The starting design is a helical minibinder of 86 residues that rests its second and fourth helices against a globin family profile domain-containing protein from Pseudoalteromonas. All structures and effects on binding described here are computed rather than measured.

Target sequence: MGINTFEKQLLLNSLTIIKPNFHCFSYTFQMHVKRESLDMLCLSSSKINEKTYILYCVLERIVMHLDDLRTVTPFIKHYANNLSNMGMSYEDTDILCNSFLATLKIHLKGCYSPKLENVWQQAISIFRSIVTGYLFNTSNIVHLNDFINKQQINQF

Starting design: MTVEEAIEIVEEVKEELKEIPPDDVIGLWALIFDAYDAVVAGDPLLDDIIDPLEEIKNEKGMEELQEQIEILEDYKEIQEERRRER

This is the structural model for those sequences.
């Protein structure tokens, strides 16, 4: 499944809206995450802020580099290792992804459409697939590389 | 972006890293992402970037930079693959 050039532009436009007010976005996101995960309640506010910023930057770069996702896999690998060292489950990954979408909906307001939601779900699915491939199933690394390469060719 | 433009951006990031307060973790990550973007776009020699970062890490005791250095080390293989495809 691929994200075309028009859809990529929709994602970039939404990030342009969010970026100037990232601190507000981050606060809302963290509130969603803390409400849904008891494990994340144990993290300090500064550690959660750091992880939130890194997640946003990783997602931004996934959108920027849909034509060559290899450019982001080093960040995703190390981010996944950090999550694993913190004891994060597969469920916690879902909470992060769902919280990001919920926060987008709040902060994009009238700019948030069913089409934009669908495209963001696809972008987040890419993130989720790469992260869970590193976290939970090292035998799927070959399939993960194939998935990443398929995303590259869909840009044309 | 040209190689020269990428090197200039990375030099600016290195100068800012020397000035950054130790507790500005978000600022640190912002600088590292700026350097990484320049590396991806401008395709410079990564050792010219990694070696000074290692030096800053050791001089300032900024162990936080170790992870960023490892990320750049991992990118070396990807950079070589991308160069072979050109």
């Amino acid at each position: 499944m691929g994200i075309n050039t028009f859809e990529k532009q929709l994602l970039l436009n939404s990030l342009t809206i969010i970026k100037p007010n990232f601190h507000c976005f981050s606060y809302t996101f963290q509130m969603h995450v803390k409400r849904e995960s008891l494990d994340m309640l144990c993290l300090s506010s500064s550690k959660i802020n750091e992880k939130t910023y890194i997640l946003y930057c990783v997602l931004e770069r996934i959108v920027m580099h849909l034509d060559d996702l290899r450019t982001v896999t080093p960040f995703i690998k190390h981010y996944a290792n950090n999550l694993s060292n913190m004891g994060m489950s597969y469920e916690d990954t879902d909470i992060l992804c769902n919280s990001f979408l919920a926060t987008l909906k709040i902060h994009l307001k009238g700019c948030y459409s069913p089409k934009l939601e669908n495209v963001w779900q696809q972008a987040i699915s890419i993130f989720r697939s790469i992260v869970t491939g590193y976290l939970f199933n090292t035998s799927n690394i070959v399939h993960l590389n194939d998935f990443i390469n398929k995303q590259q060719i869909n840009q044309f | 972006m040209t190689v020269e433009e990428a090197i200039e951006i990375v030099e600016e990031v290195k100068e800012e890293l020397k000035e950054i307060p130790p507790d500005d973790v978000i600022g640190l990550w912002a600088l590292i992402f700026d350097a990484y973007d320049a590396v991806v776009a401008g395709d410079p020699l990564l050792d010219d970037i990694i070696d000074p970062l290692e030096e800053i890490k050791n001089e300032k005791g900024m162990e936080e930079l170790q992870e960023q250095i490892e990320i750049l080390e991992d990118y070396k293989e990807i950079q070589e693959e991308r160069r072979r495809e050109r």

From helix 2, the binder's Trp29, Phe33 and Tyr36 cover a largely hydrophobic surface that includes target Tyr53, Ile54, Cys57 and Phe75. From helix 4, Ile71 and Ile78 meet target Pro74, while charged side chains pair with target Asp68, Arg70 and Lys77. Each mutant is made from, and compared with, the reference: the best design so far, initially this one.

## Mutant 1

F33L with D74E is predicted to be very damaging. Leu33 keeps phenylalanine's neighbours, target Cys57, Arg61 and Phe75, but offers them less surface. Glu74 retains the salt bridge to target Lys77 while losing the hydrogen bond to His78, and binder Trp29 lets go of target Glu50 and Tyr53. Either mutation could be responsible.

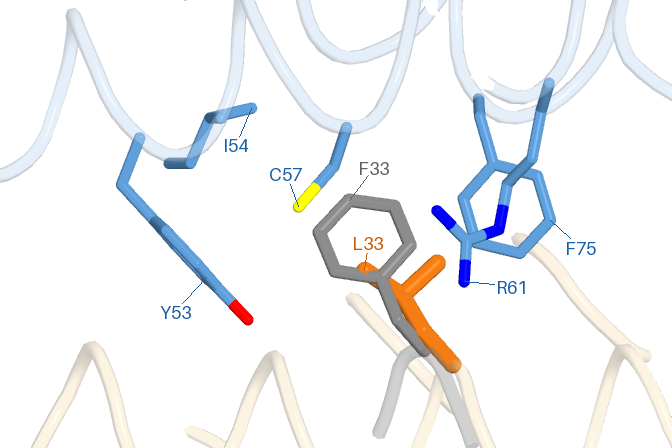
F33L near target Tyr53, Cys57, Arg61 and Phe75, with the old side chain gray, the new one orange and target residues blue. Here and below, any dashes link polar atoms that lie close in one sampled model; the text follows the consensus of the predictions, so the two can differ.

## Mutant 2

Computed binding goes down with V25A, Y36F and Q79L. Ala25 still touches target Glu50, and Phe36 stays against target Thr71 and Phe75, though without the hydroxyl that bonded to the Thr71 backbone. Position 79 has no lasting target contact, and the cost cannot be assigned to one mutation.

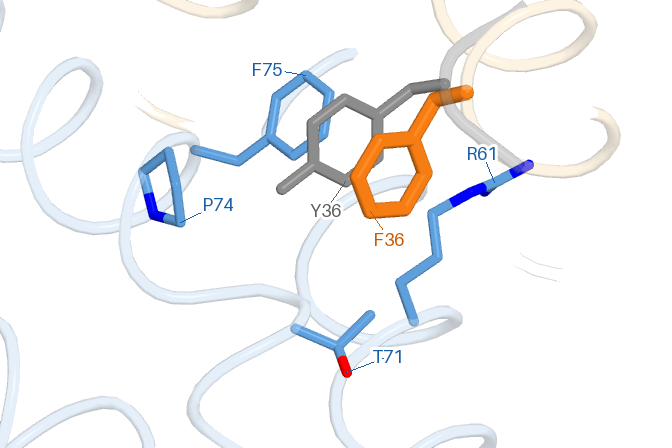
Y36F beside target Arg61, Thr71, Pro74 and Phe75.

## Mutant 3

Y36F with N58E is predicted to be harmless but brings no gain, so the reference stands. The ring keeps its place on target Thr71 and Phe75, and binder position 58 lies off the interface in helix 3. The tyrosine's hydrogen bond therefore appears dispensable.

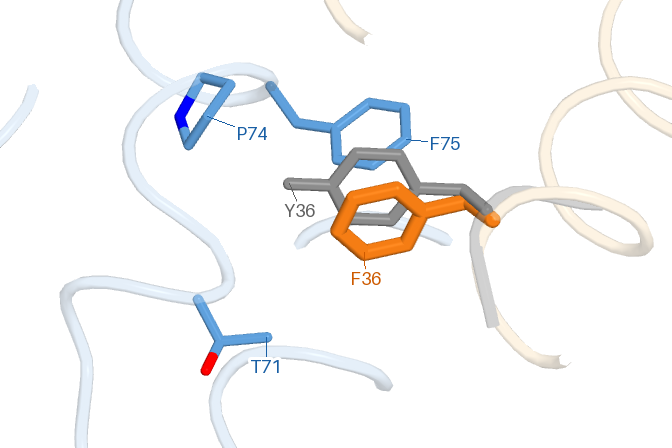
Y36F with target Thr71, Pro74 and Phe75.

## Mutant 4

The mutant carrying Y36K, D37S and E67A is a far poorer predicted binder and cannot be placed reliably on the target. It gives up the ring against target Phe75, the charge paired with Arg61 and the hydrogen-bonding partner of Asn82. These losses may well compound one another.

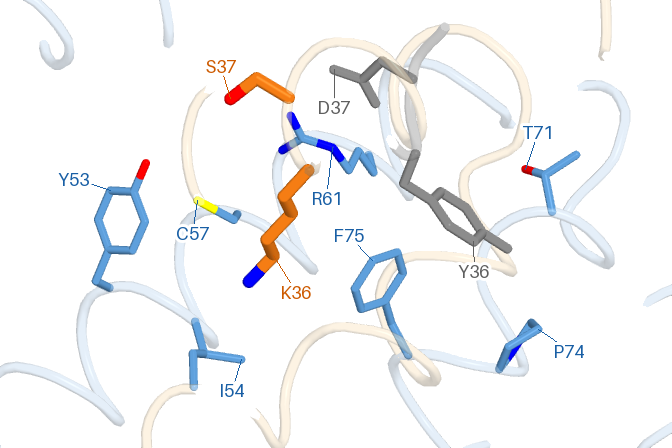
Y36K and D37S laid onto the reference pose, near target Cys57, Arg61, Thr71 and Phe75.

## Mutant 5

With I7L and P52G, the modelled interaction gets much weaker, and no dependable pose emerges. Neither original residue, in helices 1 and 3 respectively, steadily touches the target, so contacts do not explain this. Altered internal packing or the flexibility of glycine might unsettle the fold.

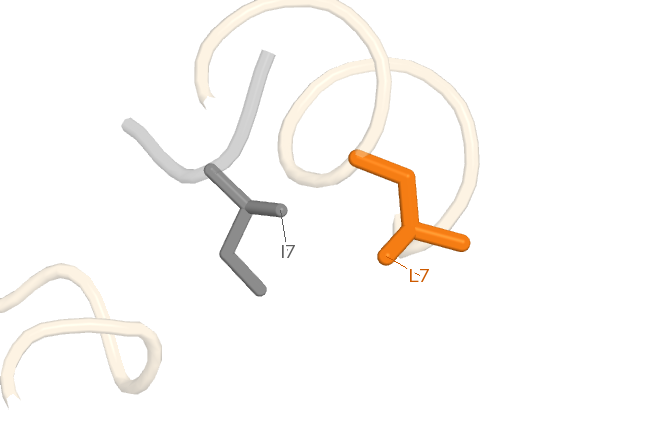
I7L laid onto the reference pose, with no target residue close enough to draw.

## Mutant 6

I71V and E85Q together are predicted to be very harmful. The smaller Val71 still meets target Pro74, Phe75 and His78, even adding a backbone hydrogen bond with the histidine. Neutral Gln85 loses the salt bridge to target Arg70. Thinner packing, the missing charge or both could account for the decline.

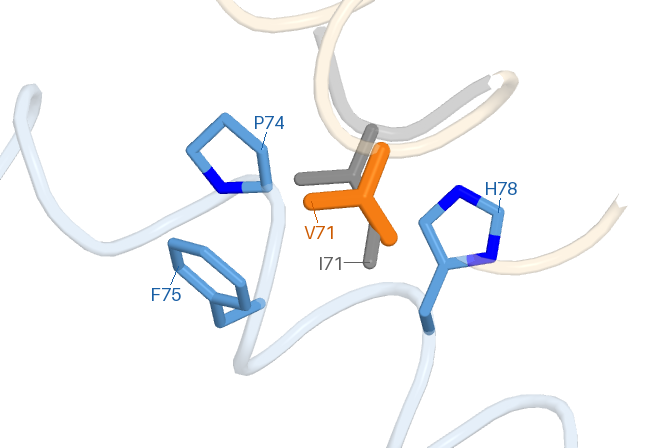
I71V against target Pro74, Phe75 and His78.

## Mutant 7

A30L with E67T sends computed binding sharply down and leaves the pose uncertain. Binder Ala30 only grazes target Tyr53, but there may be no room for leucine. Threonine is probably too short to keep glutamate's hydrogen bond to target Asn82.

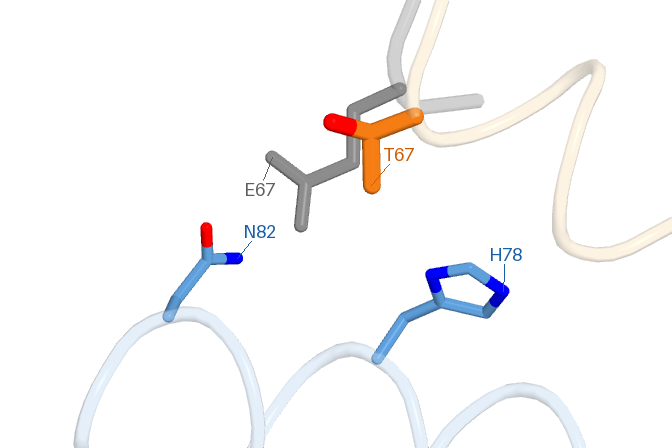
E67T near target His78 and Asn82.

## Mutant 8

Combining W29F and Y36R gives a much poorer predicted binder with no settled placement. In the reference, Trp29 spans target Glu50, Tyr53 and Ile54, a surface that phenylalanine would cover less fully. Arg36 also replaces the ring beside target Phe75 with a charged chain, probably a poor match.

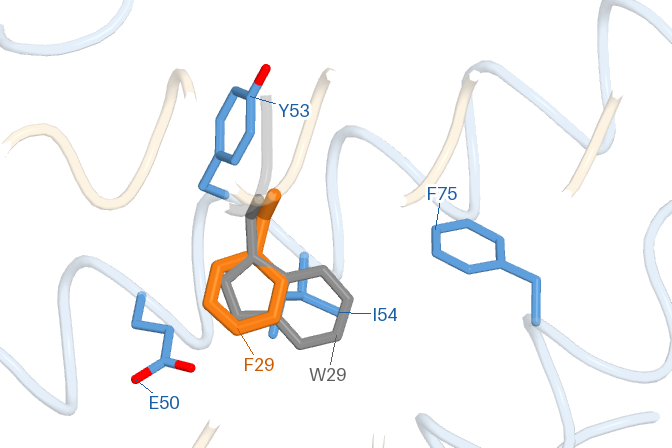
W29F among target Glu50, Tyr53, Ile54 and Phe75.

## Mutant 9

I71S with D74M is predicted to be severely damaging, and the complex cannot be modelled with confidence. Small, polar serine is unlikely to replace isoleucine's packing against target Pro74, Phe75 and His78. Methionine lacks the carboxylate that engaged target Lys77 and His78.

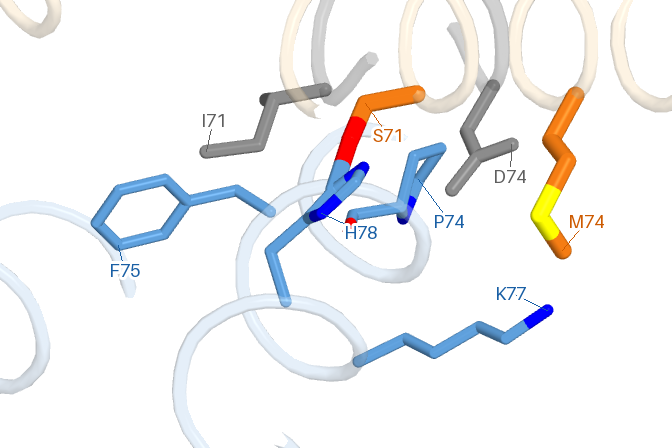
I71S and D74M facing target Pro74, Phe75, Lys77 and His78.

## Mutant 10

The combination of Y36F, P52V and N58E is predicted to be helpful and becomes the reference. Phe36 stays on target Thr71 and Phe75. Target Glu50 now meets binder Ile26 instead of Trp29, and binder Tyr75 leaves target Pro74.

Only P52V separates this design from mutant 3, so it accounts for the gain in this background. Val52 has no steady contact with the target. Replacing proline, which cannot donate a backbone hydrogen bond, may instead stabilise helix 3.

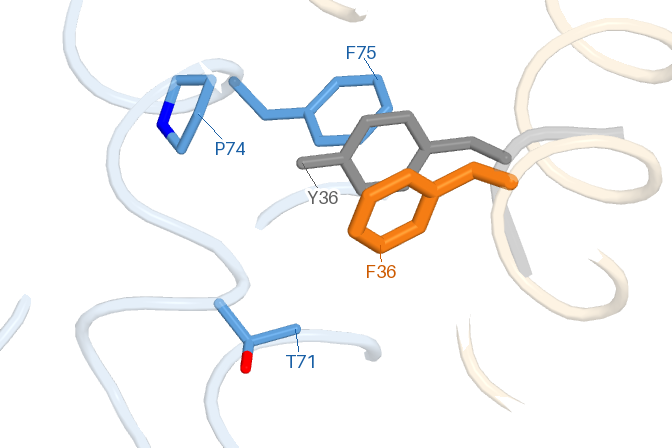
Y36F next to target Thr71, Pro74 and Phe75.

## Mutant 11

The modelled interaction becomes far weaker with W29S, F33Q and R82N, and no reliable pose remains. Polar side chains replace the rings that covered target Tyr53, Ile54, Cys57, Val58 and Phe75, plausibly dismantling the hydrophobic centre of the interface. The charge paired with target Asp68 is removed too.

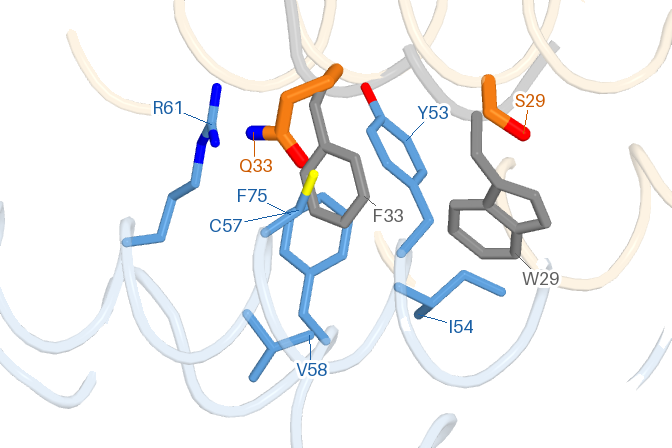
W29S and F33Q laid onto the reference pose, near target Tyr53, Ile54, Cys57, Val58, Arg61 and Phe75.

## Mutant 12

Computed binding goes up with G42N and D43P, and both are carried into the new reference. Neither position steadily contacts the target before or after, but binder Ile32 now reaches target Phe75. The pair sits where a loop enters helix 3. Proline often suits the start of a helix, so a reshaped junction may seat helix 2 better, although the mutations' separate effects are unknown.

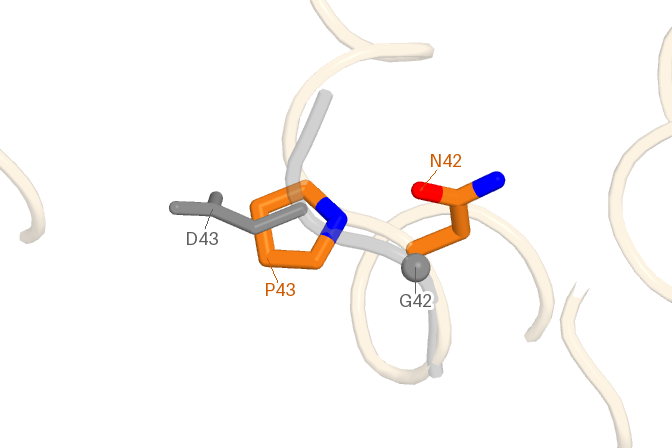
G42N and D43P, with no target residue near enough to be shown.

## Mutant 13

Y75S with R82Y is predicted to be highly harmful. Ser75 loses tyrosine's contact with target Thr71 and merely brushes Pro74. Tyr82 still lies against target Arg70 but cannot form the salt bridge to Asp68, and binder Glu81 loses its pairing with target Arg70. This end of helix 4 probably loosens as a result.

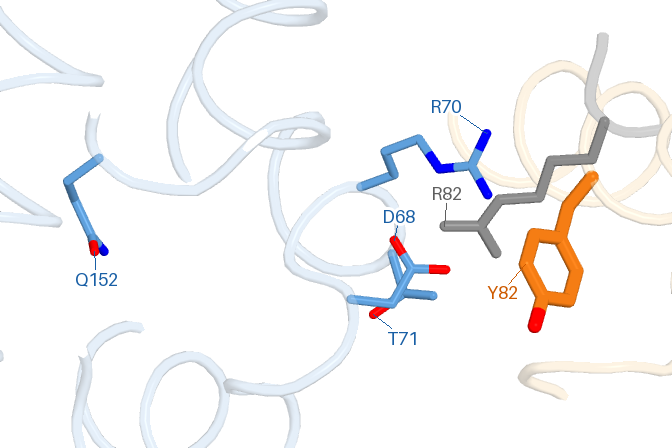
R82Y near target Asp68, Arg70, Thr71 and Gln152.

## Mutant 14

A35N and F36Y yield a far poorer predicted binder whose placement is unresolved. Tyr36 fitted against target Thr71 and Phe75 in the starting design, so suspicion falls on Asn35. Although binder Ala35 makes no steady target contact, asparagine favours helices less and might disturb helix 2.

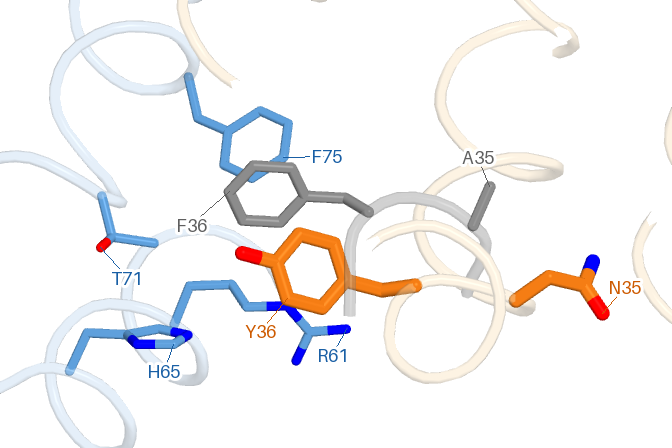
A35N and F36Y near target Arg61, His65, Thr71 and Phe75.

## Mutant 15

With F36Y, I71L and R82N, computed binding drops steeply. Tyr36 regains its hydrogen bond to the target Thr71 backbone, as does Trp29 to target Glu50, and Leu71 keeps isoleucine's partners. However, the salt bridges from binder positions 82 and 81 to target Asp68 and Arg70 disappear, and Asp74 slips off target Pro74. These losses, or leucine's different shape, seem to outweigh the restored bonds.

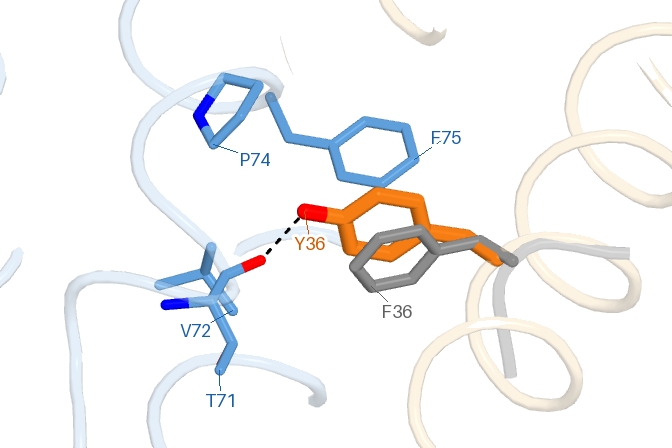
F36Y beside target Thr71, Val72, Pro74 and Phe75.

## Mutant 16

I26L with D37M is predicted to be very damaging, leaving no trustworthy pose. Leucine may fit less well than isoleucine against target Asn49, Glu50 and Tyr53, and methionine cannot form aspartate's salt bridge to target Arg61. Mutant 4 also lacks this aspartate, which suggests a role without isolating it.

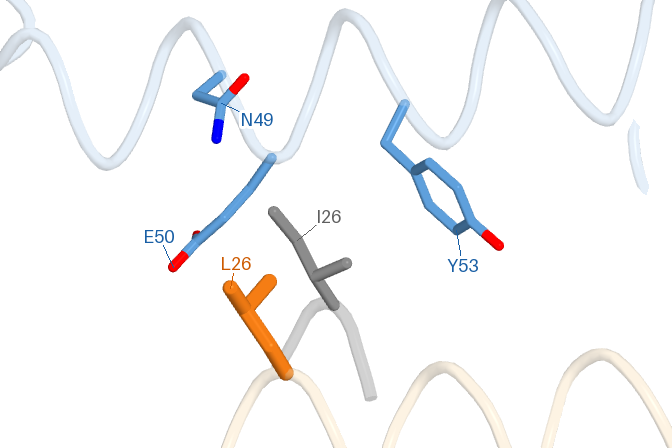
I26L laid onto the reference pose, beside target Asn49, Glu50 and Tyr53.

## Mutant 17

E67R, E70A and R82V are together predicted to be tolerated, with little net change, and the reference is kept. Arg67 trades the hydrogen bond to target Asn82 for a salt bridge to Glu50, which binder Trp29 also re-engages. Ala70 gives up only a faint contact with target His78. Val82 loses the bridge to target Asp68, binder Glu81 parts from target Arg70, and binder Trp29 and Ile32 leave target Phe75. The gains around Glu50 may offset these losses.

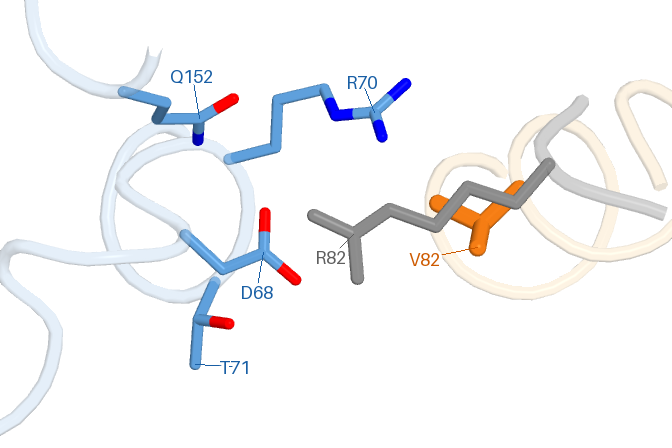
R82V near target Asp68, Arg70, Thr71 and Gln152.

## The final design and the target's preferences

The best design is mutant 12, a far better predicted binder than the start, with a confidently modelled interface. It carries Y36F, G42N, D43P, P52V and N58E.

Final design: MTVEEAIEIVEEVKEELKEIPPDDVIGLWALIFDAFDAVVANPPLLDDIIDVLEEIKEEKGMEELQEQIEILEDYKEIQEERRRER

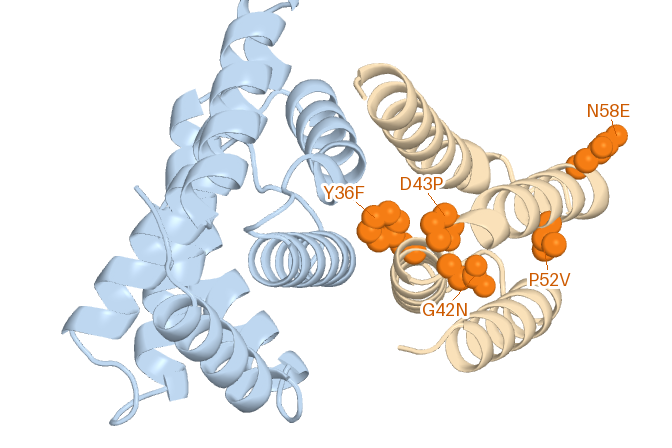
The final complex, with the target pale blue, the binder pale orange and side chains that differ from the start as orange spheres.

The predictions favour a hydrophobic centre, with aromatic rings at binder positions 29, 33 and 36 over target Tyr53, Ile54, Cys57 and Phe75, flanked by isoleucines at binder positions 26, 32, 71 and 78. Phenylalanine suffices at 36. Around this centre they favour complementary charges: binder Asp37 for target Arg61, Asp74 for target Lys77, and Glu81 and Glu85 for target Arg70. Binder Arg82 pairs with target Asp68, and its replacement is tolerated only in the mutant that gains a salt bridge elsewhere.

Because mutations come in groups, these assignments are inferences. They argue against shrinking the central side chains, making them polar or removing edge charges without compensation. What the predictions favour most is a preserved binding face with adjustments behind it, such as valine at binder position 52 and the Asn42–Pro43 entry into helix 3.